Reading the interface between a minibinder and a LexA family protein

The binder covers a mixed surface on its target, a LexA family protein from Lacticaseibacillus. Helices present acidic side chains alongside leucine and valine, while neighboring loops offer a tryptophan, a proline and backbone groups that can form hydrogen bonds.

The target sequence is: MRMLTPKQWRDRYIKILTLIDQSLDYQGCPPTLDSMGDKLHLSKSSVQVALVHMRRNGLVNWDRNAPRSLWVTEKGVSLYEEALHD

The starting binder, 68 residues long, is: MSSKHLSPEELARLYGPSAESFLEILRDNGGEIAVEAYRIITEQYESSEDRNAIYADFRKAMREYRAQ

The predicted pose of the binder on its target:
């Protein structure tokens, strides 16, 4: 598979942010890589690559020493809110 | 002074990280200022658990704000 286009990466970011938002809202904790992969029809490694890209772009973060520590930054909140109103 | 003329830093100092507080900030100041106040408030917490709880409260406030 070739590199995703910027638009395709933005679409993937929005889908991942949606899953994070839903998990935080309904379960009070971030989703697992397995659950995101299942819902997006992506491998765990593809989800991990996307999360690393999102972290590099300042949309999410996590603590290396804490399992399930994924959280959404204010920049990620802004992107998600903008996408909901487009 | 009303929150309408307060900076995001002043708003973050005066308001706590609750859905009610975020909703008041949103109603008085709009989304851009509220996101900045949310950023400043959230930076005061180190744990992902606290940040995720504040996120959920901000998202609840945003949903209520947009429903109006």
């Amino acid at each position: 598979m070739r590199m995703l286009t910027p638009k395709q990466w933005r679409d993937r970011y929005i889908k991942i942010l949606t899953l994070i938002d839903q998990s935080l809202d309904y379960q009070g904790c971030p989703p697992t890589l397995d659950s995101m992969g299942d819902k997006l029809h992506l491998s765990k490694s593809s989800v991990q690559v996307a999360l690393v890209h999102m972290r590099r772009n300042g949309l999410v973060n996590w603590d290396r020493n804490a399992p399930r520590s994924l959280w959404v930054t204010e920049k990620g909140v802004s992107l998600y809110e903008e996408a909901l109103h487009d | 002074m009303s929150s309408k003329h307060l900076s995001p830093e002043e708003l973050a100092r005066l308001y706590g990280p609750s859905a009610e507080s975020f909703l008041e900030i949103l109603r008085d100041n709009g989304g851009e200022i509220a996101v900045e106040a949310y950023r400043i408030i959230t930076e005061q917490y180190e744990s992902s658990e606290d940040r995720n709880a504040i996120y959920a409260d901000f998202r609840k406030a945003m949903r209520e704000y947009r429903a109006q």

Every structure and outcome here is computed, and none is measured in a laboratory. All mutations are in the binder, which meets the target with its third and fourth helices. Each variant is made from, and compared with, the working design, meaning the best one so far.

What happens with p.Val35Lys/p.Tyr38Trp/p.Arg66Met, which alters both of these helices? Computed binding goes down sharply. On the third helix, binder Val35 grazes target Glu74 and Ser78, and binder Tyr38 rests on target Glu74 and Val77. On the fourth, binder Arg66 forms a salt bridge with target Glu81 and a hydrogen bond with target His85, neither of which methionine can replace. The variant has no reliable modelled placement, and no single mutation can be blamed.

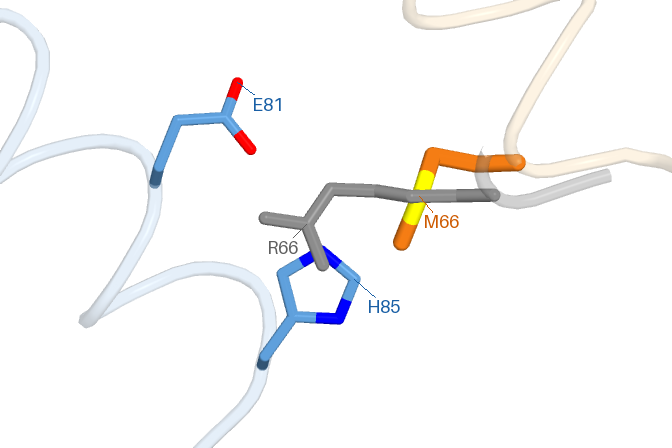
p.Arg66Met is laid onto the earlier design's pose near target Glu81 and His85, with the old side chain gray, the new one orange and target residues blue. Dashes in these pictures mark polar contacts in a single prediction; only those that persist from model to model count as bonds in the text.

How does p.Val35Leu fare alone? It is predicted to weaken binding greatly. Leucine is hydrophobic like valine and reaches farther, so it might be expected to close the gap to target Glu74 and Ser78. Yet no dependable complex emerges, and the contacts do not explain the loss.

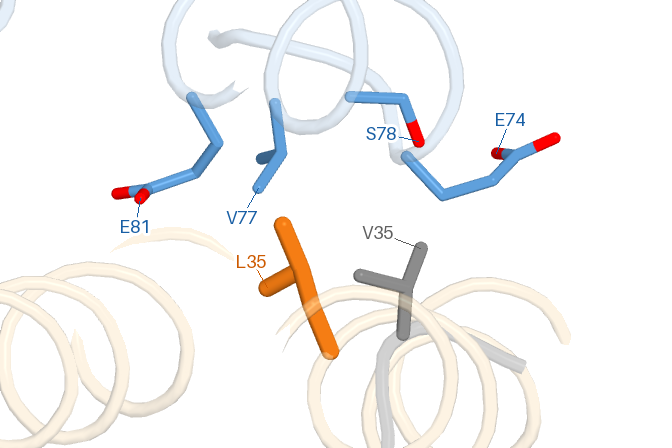
p.Val35Leu is overlaid on the earlier pose beside target Glu74, Val77, Ser78 and Glu81.

What about p.Arg39Gln/p.Asn52Glu/p.Tyr55Phe? Computed binding goes far down, leaving the new contacts uncertain. Binder Arg39, on the third helix, lies against target Glu74. On the fourth, binder Asn52 hydrogen bonds to the backbone of target Leu70, and binder Tyr55 to target Asp21. Phenylalanine lacks the hydroxyl for that bond, and the other mutations make the binder more negative opposite an acidic surface. Any of these could contribute.

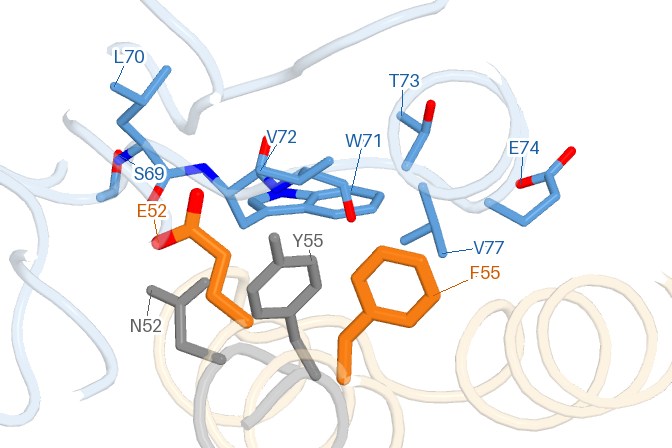
p.Tyr55Phe and p.Asn52Glu are placed on the earlier pose near target Leu70, Trp71, Val72 and Val77.

Which way does p.Arg51Asn, on the fourth helix, move the prediction? It sends computed binding steeply down, with no trustworthy pose. Binder Arg51 lies against target Trp71. Arginine's long, flat-tipped side chain suits an aromatic ring, and asparagine is probably too short to take its place.

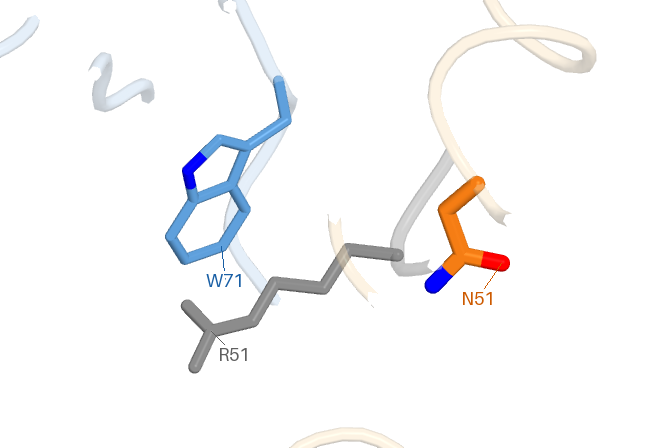
p.Arg51Asn is superimposed on the earlier pose next to target Trp71.

What comes of p.Val35Leu/p.Asn52Gln/p.Ala56Arg? This set is predicted to strengthen binding greatly, and it becomes the working design. Binder Leu35 now sits against target Val77 and Ser78. Binder Gln52 keeps asparagine's contact with target Leu24 and its bond to the target Leu70 backbone, trades target Trp71 for Pro30, and adds a hydrogen bond to the backbone of target Arg68. On the fourth helix, where alanine has no lasting contact, binder Arg56 bonds to the backbone of target Asp25. Binder Tyr38 also gains a bond to the backbone of target Val72.

Longer side chains plausibly help the surfaces meet, but the credit cannot be divided. Since p.Val35Leu fares badly alone, its effect appears to depend on the mutations that accompany it.

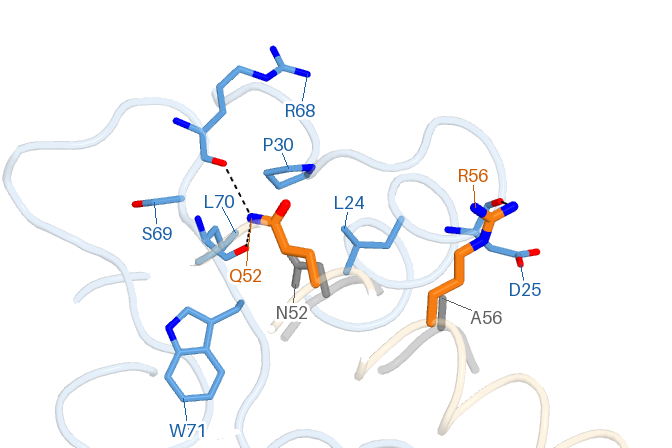
p.Asn52Gln and p.Ala56Arg appear with target Leu24, Asp25, Pro30 and Arg68 through Trp71.

From this new base, what does p.Gly31Leu/p.Tyr55His/p.Asp57Ala do? Computed binding goes down. Binder positions 31, on the third helix, and 57, on the fourth, make no persistent target contact before or after. Binder His55 still touches target Asp21, Leu24 and Val72, but loses tyrosine's hydrogen bond to Asp21 and its contact with target Val77. The smaller ring is the likeliest cause.

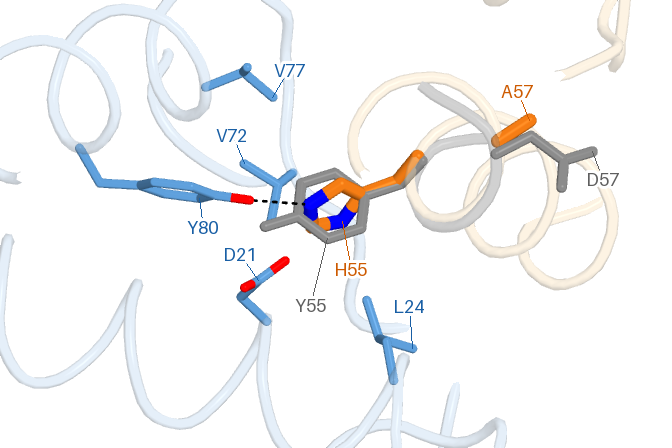
p.Tyr55His and p.Asp57Ala are shown with target Asp21, Leu24, Val72, Val77 and Tyr80.

Suppose the fourth helix carries p.Phe58Asp/p.Arg63Lys/p.Arg66Ile instead? Binding is predicted to weaken severely, and the binder finds no clear placement. In the working design, binder Phe58 covers target Val77, while binder Arg63 and Arg66 form salt bridges with target Asp25 and Glu81, respectively. Lysine preserves a positive charge, but isoleucine removes one and aspartate puts a negative charge at a hydrophobic contact. Their separate effects are unknown.

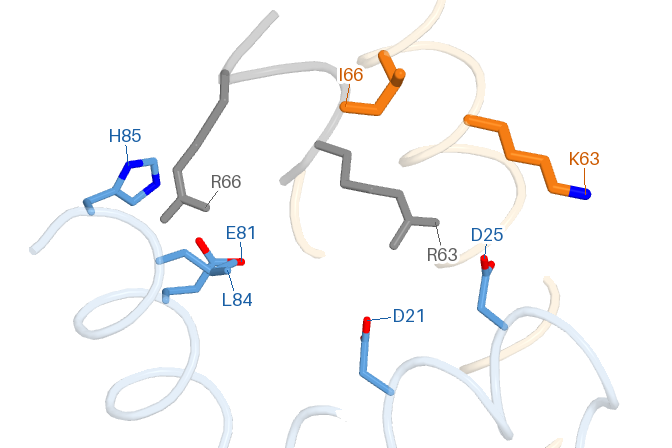
p.Arg66Ile and p.Arg63Lys are laid onto the earlier pose near target Asp25, Glu81 and His85.

How does the fourth helix take p.Ser48Pro? Computed binding goes down a long way, and the pose becomes uncertain. Binder Ser48 touches Ser69 in a target loop. Proline restricts the backbone and lacks an amide hydrogen, so it may distort this part of the helix or crowd the loop.

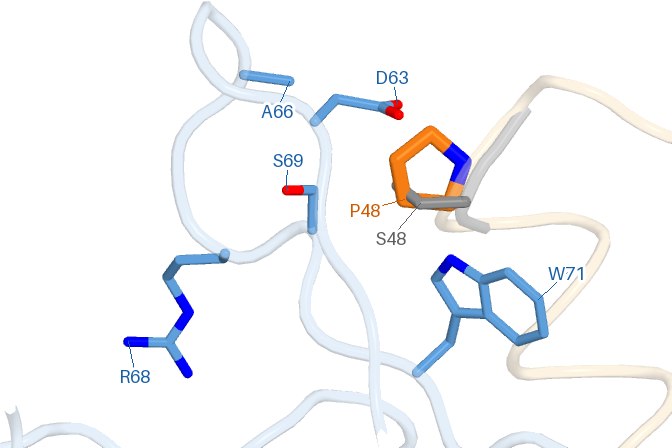
p.Ser48Pro is overlaid on the earlier pose near target Arg68, Ser69 and Trp71.

What does p.Tyr55His do on its own? It is predicted to weaken binding greatly. Here binder His55 keeps the hydrogen bond to target Asp21 and still touches target Leu24 and Val72, but its packing against Asp21 and target Val77 is gone. A new contact between binder Thr42 and target Trp71 does not compensate. Both histidine variants lose Val77, suggesting that tyrosine's size matters beyond its ability to hydrogen bond.

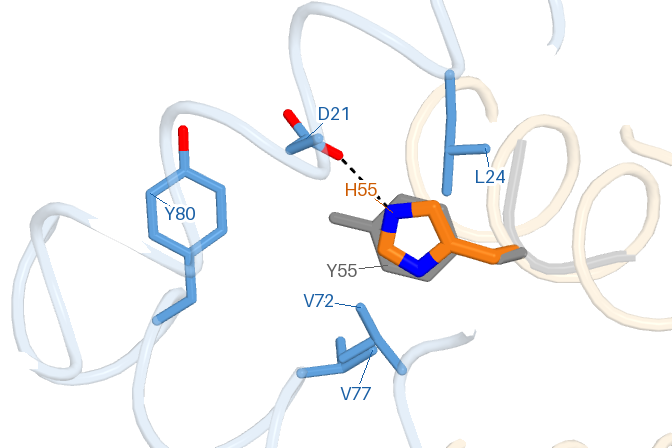
p.Tyr55His is drawn among target Asp21, Leu24, Val72, Val77 and Tyr80.

And p.Arg66Met by itself? Computed binding goes down heavily, with no convincing complex. Binder Arg66 pairs with target Glu81 and leans on target His85. Methionine is also long and flexible but is neutral, which points to arginine's charged tip as the useful feature.

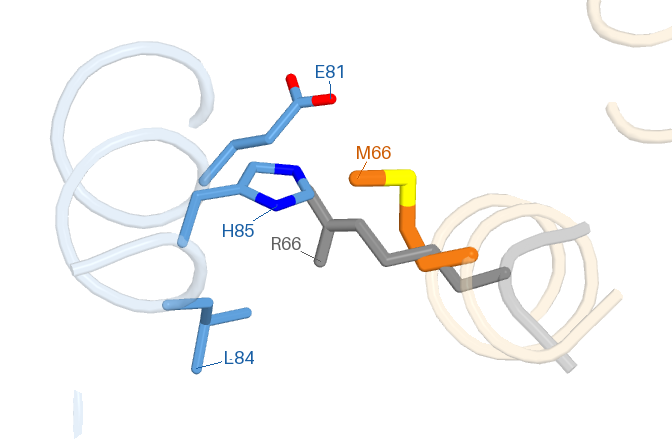
p.Arg66Met is shown beside target Glu81, Leu84 and His85.

Where does p.Arg39Lys/p.Arg59Lys/p.Arg66Ser lead? The predicted result is much weaker binding and an unresolved pose. Binder Arg59, on the fourth helix, forms salt bridges with target Asp21 and Glu81 and rests on target Tyr80. Lysine's smaller tip may span those acids less well, and it may alter binder position 39's fit against target Glu74. However, losing binder Arg66 could account for the drop alone.

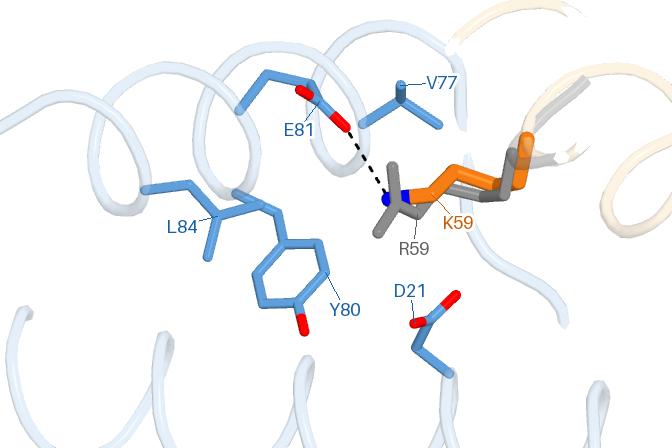
p.Arg59Lys appears with target Asp21, Val77, Tyr80, Glu81 and Leu84.

What is the effect of p.Arg59Met? Computed binding goes down markedly. Binder Met59 keeps the contact with target Tyr80 and adds target Val77, but the salt bridges to target Asp21 and Glu81 disappear. Binder Ser48 and Arg56 also gain packing against target Trp71 and Asp25, respectively. The extra packing seems a poor exchange for charge pairing.

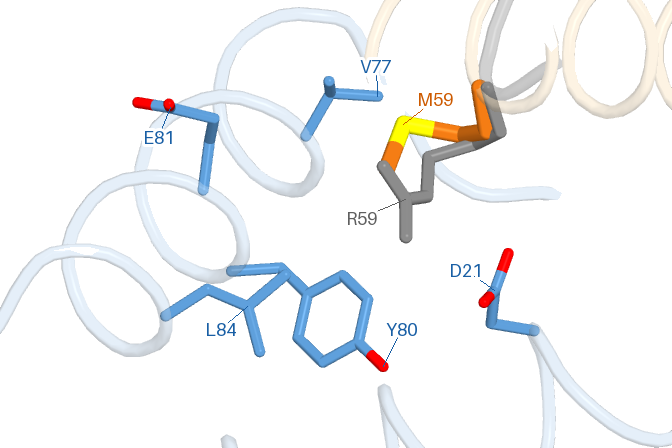
p.Arg59Met is drawn near target Asp21, Val77, Tyr80, Glu81 and Leu84.

What does p.Gly31Leu do alone? Computed binding goes up, and the mutation joins the working design. Neither glycine nor leucine here holds a contact with the target, so direct contacts do not explain the gain. Leucine favors helices more than glycine does and may steady the third helix. This could also be why p.Tyr55His costs less in the variant that includes it.

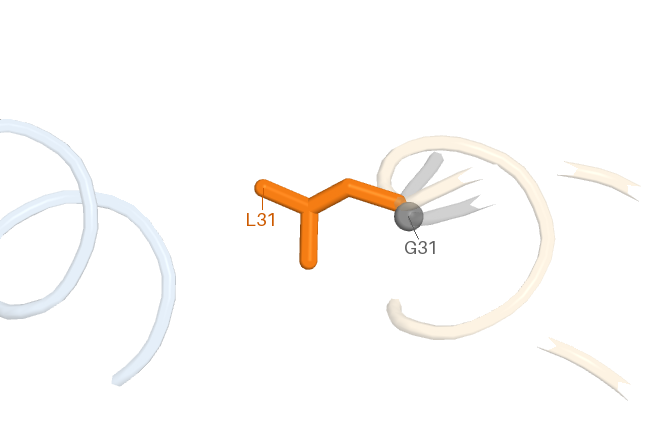
p.Gly31Leu is shown with no target residue near enough to draw.

With that in place, how does p.Leu35Met compare? It is predicted to weaken binding. Binder Met35 touches target Val77 and Ser78 just as leucine does, but elsewhere binder Arg56 loses the packing against target Leu24 that it has in the current working design. The more flexible methionine may seat the binder a little differently.

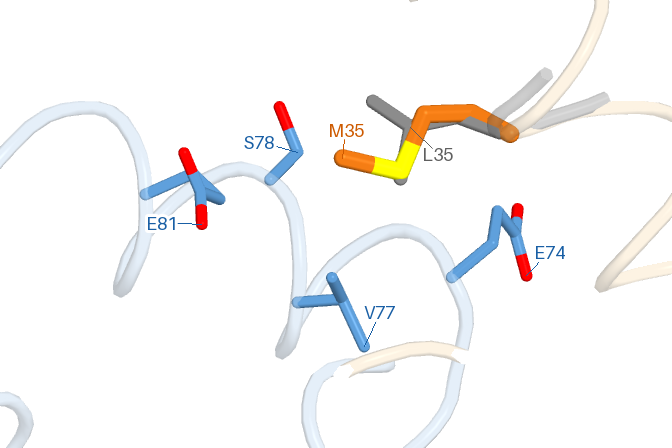
p.Leu35Met appears beside target Glu74, Val77, Ser78 and Glu81.

What follows from p.Arg39Ala/p.Arg56His/p.Phe58Val? Computed binding goes far down, and no reliable pose remains. In the working design, binder Arg56 touches target Leu24 and bonds to its backbone, while binder Arg39 and Phe58 meet target Glu74 and Val77, respectively. Every replacement is shorter, so lost reach is a plausible shared cause.

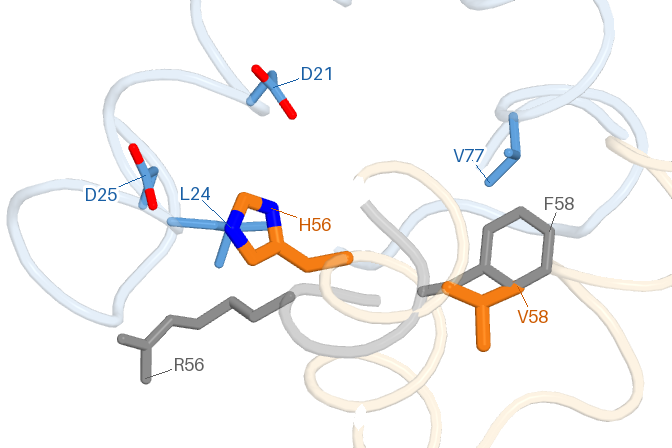
p.Arg56His and p.Phe58Val are placed on the earlier pose with target Asp21, Leu24, Asp25 and Val77.

How about p.Leu35Phe/p.Arg51Gln/p.Arg66Val? Together they are predicted to weaken binding drastically, leaving the arrangement uncertain. Phenylalanine may crowd target Val77 and Ser78, and glutamine may cover target Trp71 less well. Valine cannot reproduce binder Arg66's salt bridge to target Glu81 or its hydrogen bond to target His85, a loss that may suffice by itself.

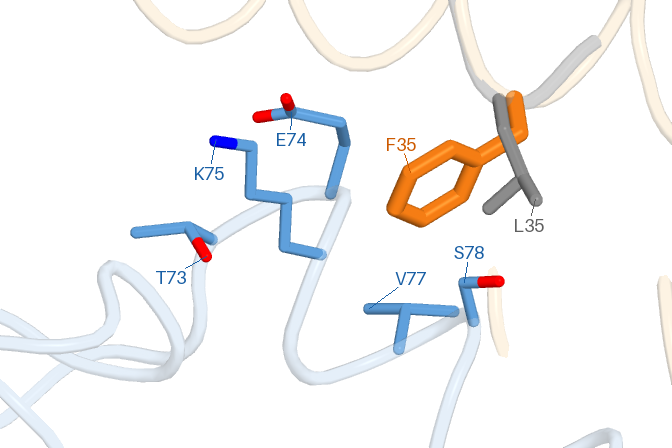
p.Leu35Phe is superimposed on the earlier pose near target Glu74, Val77 and Ser78.

What does p.Tyr55Arg bring? Computed binding goes down sharply, without a credible pose. Arginine could in principle pair with target Asp21, but binder Tyr55 also lies against target Leu24, Val72 and Val77. That hydrophobic patch probably suits a broad aromatic ring better than a flexible, charged chain.

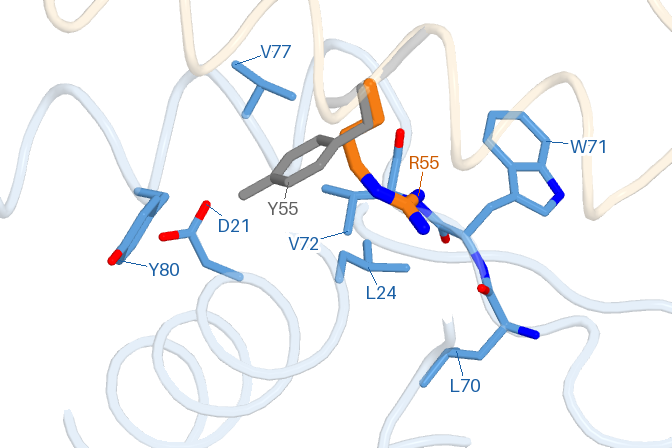
p.Tyr55Arg is overlaid on the earlier pose among target Asp21, Leu24, Val72 and Val77.

How does the design respond to p.Gln52Asp? A large weakening of binding is predicted, and the new contacts cannot be read. Binder Gln52 touches target Leu24 and Pro30 and hydrogen bonds to the backbone of target Arg68 and Leu70. Aspartate is shorter, negative and unable to donate a side-chain hydrogen bond. A preference for a neutral amide would also fit the earlier variant carrying glutamate here.

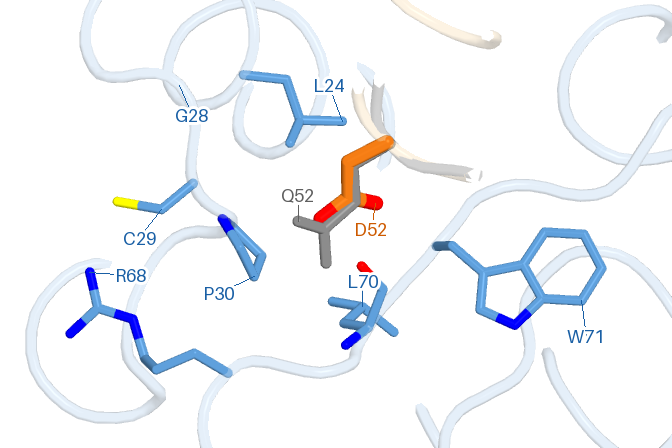
p.Gln52Asp is laid onto the earlier pose near target Leu24, Pro30, Arg68 and Leu70.

What happens with p.Met62Arg on the fourth helix? Computed binding goes down. Binder Met62 rests against target Glu81, and arginine keeps that contact while adding a salt bridge, so the contacts alone do not explain the decline. Binder Arg59 and Arg66 already pair with this glutamate, and more positive charge nearby may bring repulsion.

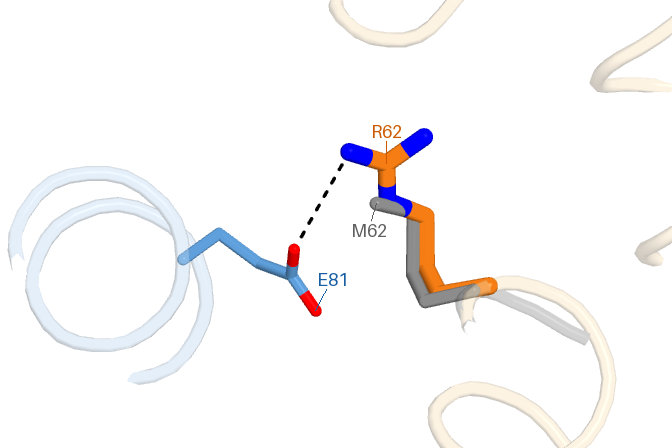
p.Met62Arg is shown next to target Glu81.

The best design overall carries p.Gly31Leu/p.Val35Leu/p.Asn52Gln/p.Ala56Arg. Its computed binding is far above that of the start, and its interface is predicted with confidence.

Its sequence is: MSSKHLSPEELARLYGPSAESFLEILRDNGLEIALEAYRIITEQYESSEDRQAIYRDFRKAMREYRAQ

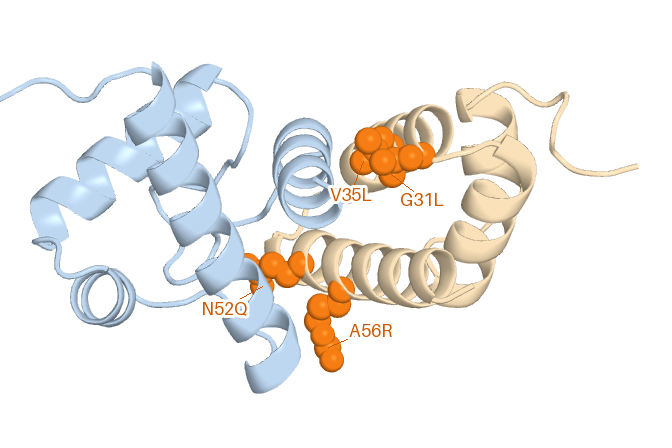
The whole final complex shows the target in pale blue, the binder in pale orange and the side chains that differ from the start as orange spheres.

Against this target, the predictions favor a hydrophobic center flanked by well-placed arginines. Binder Tyr55 covers target Leu24, Val72 and Val77 while bonding to target Asp21. Binder Leu35, Tyr38 and Phe58 also gather around Val77, although the aromatic pair is only ever changed alongside other positions. Single mutations support arginine at binder positions 59 and 66, facing the target's acids, and at 51, against target Trp71. Binder Arg39 and Arg63 also meet acidic residues, but their individual worth is untested.

The predictions also favor binder Gln52 and Arg56, which reach the target backbone, as a set with Leu35, and leucine over glycine at binder position 31, outside the interface. They disfavor proline at binder position 48, an acid at 52, histidine or arginine at 55, methionine at 35, neutral replacements for the arginines at 51, 59 and 66, and a further arginine at 62, where target Glu81 already has partners.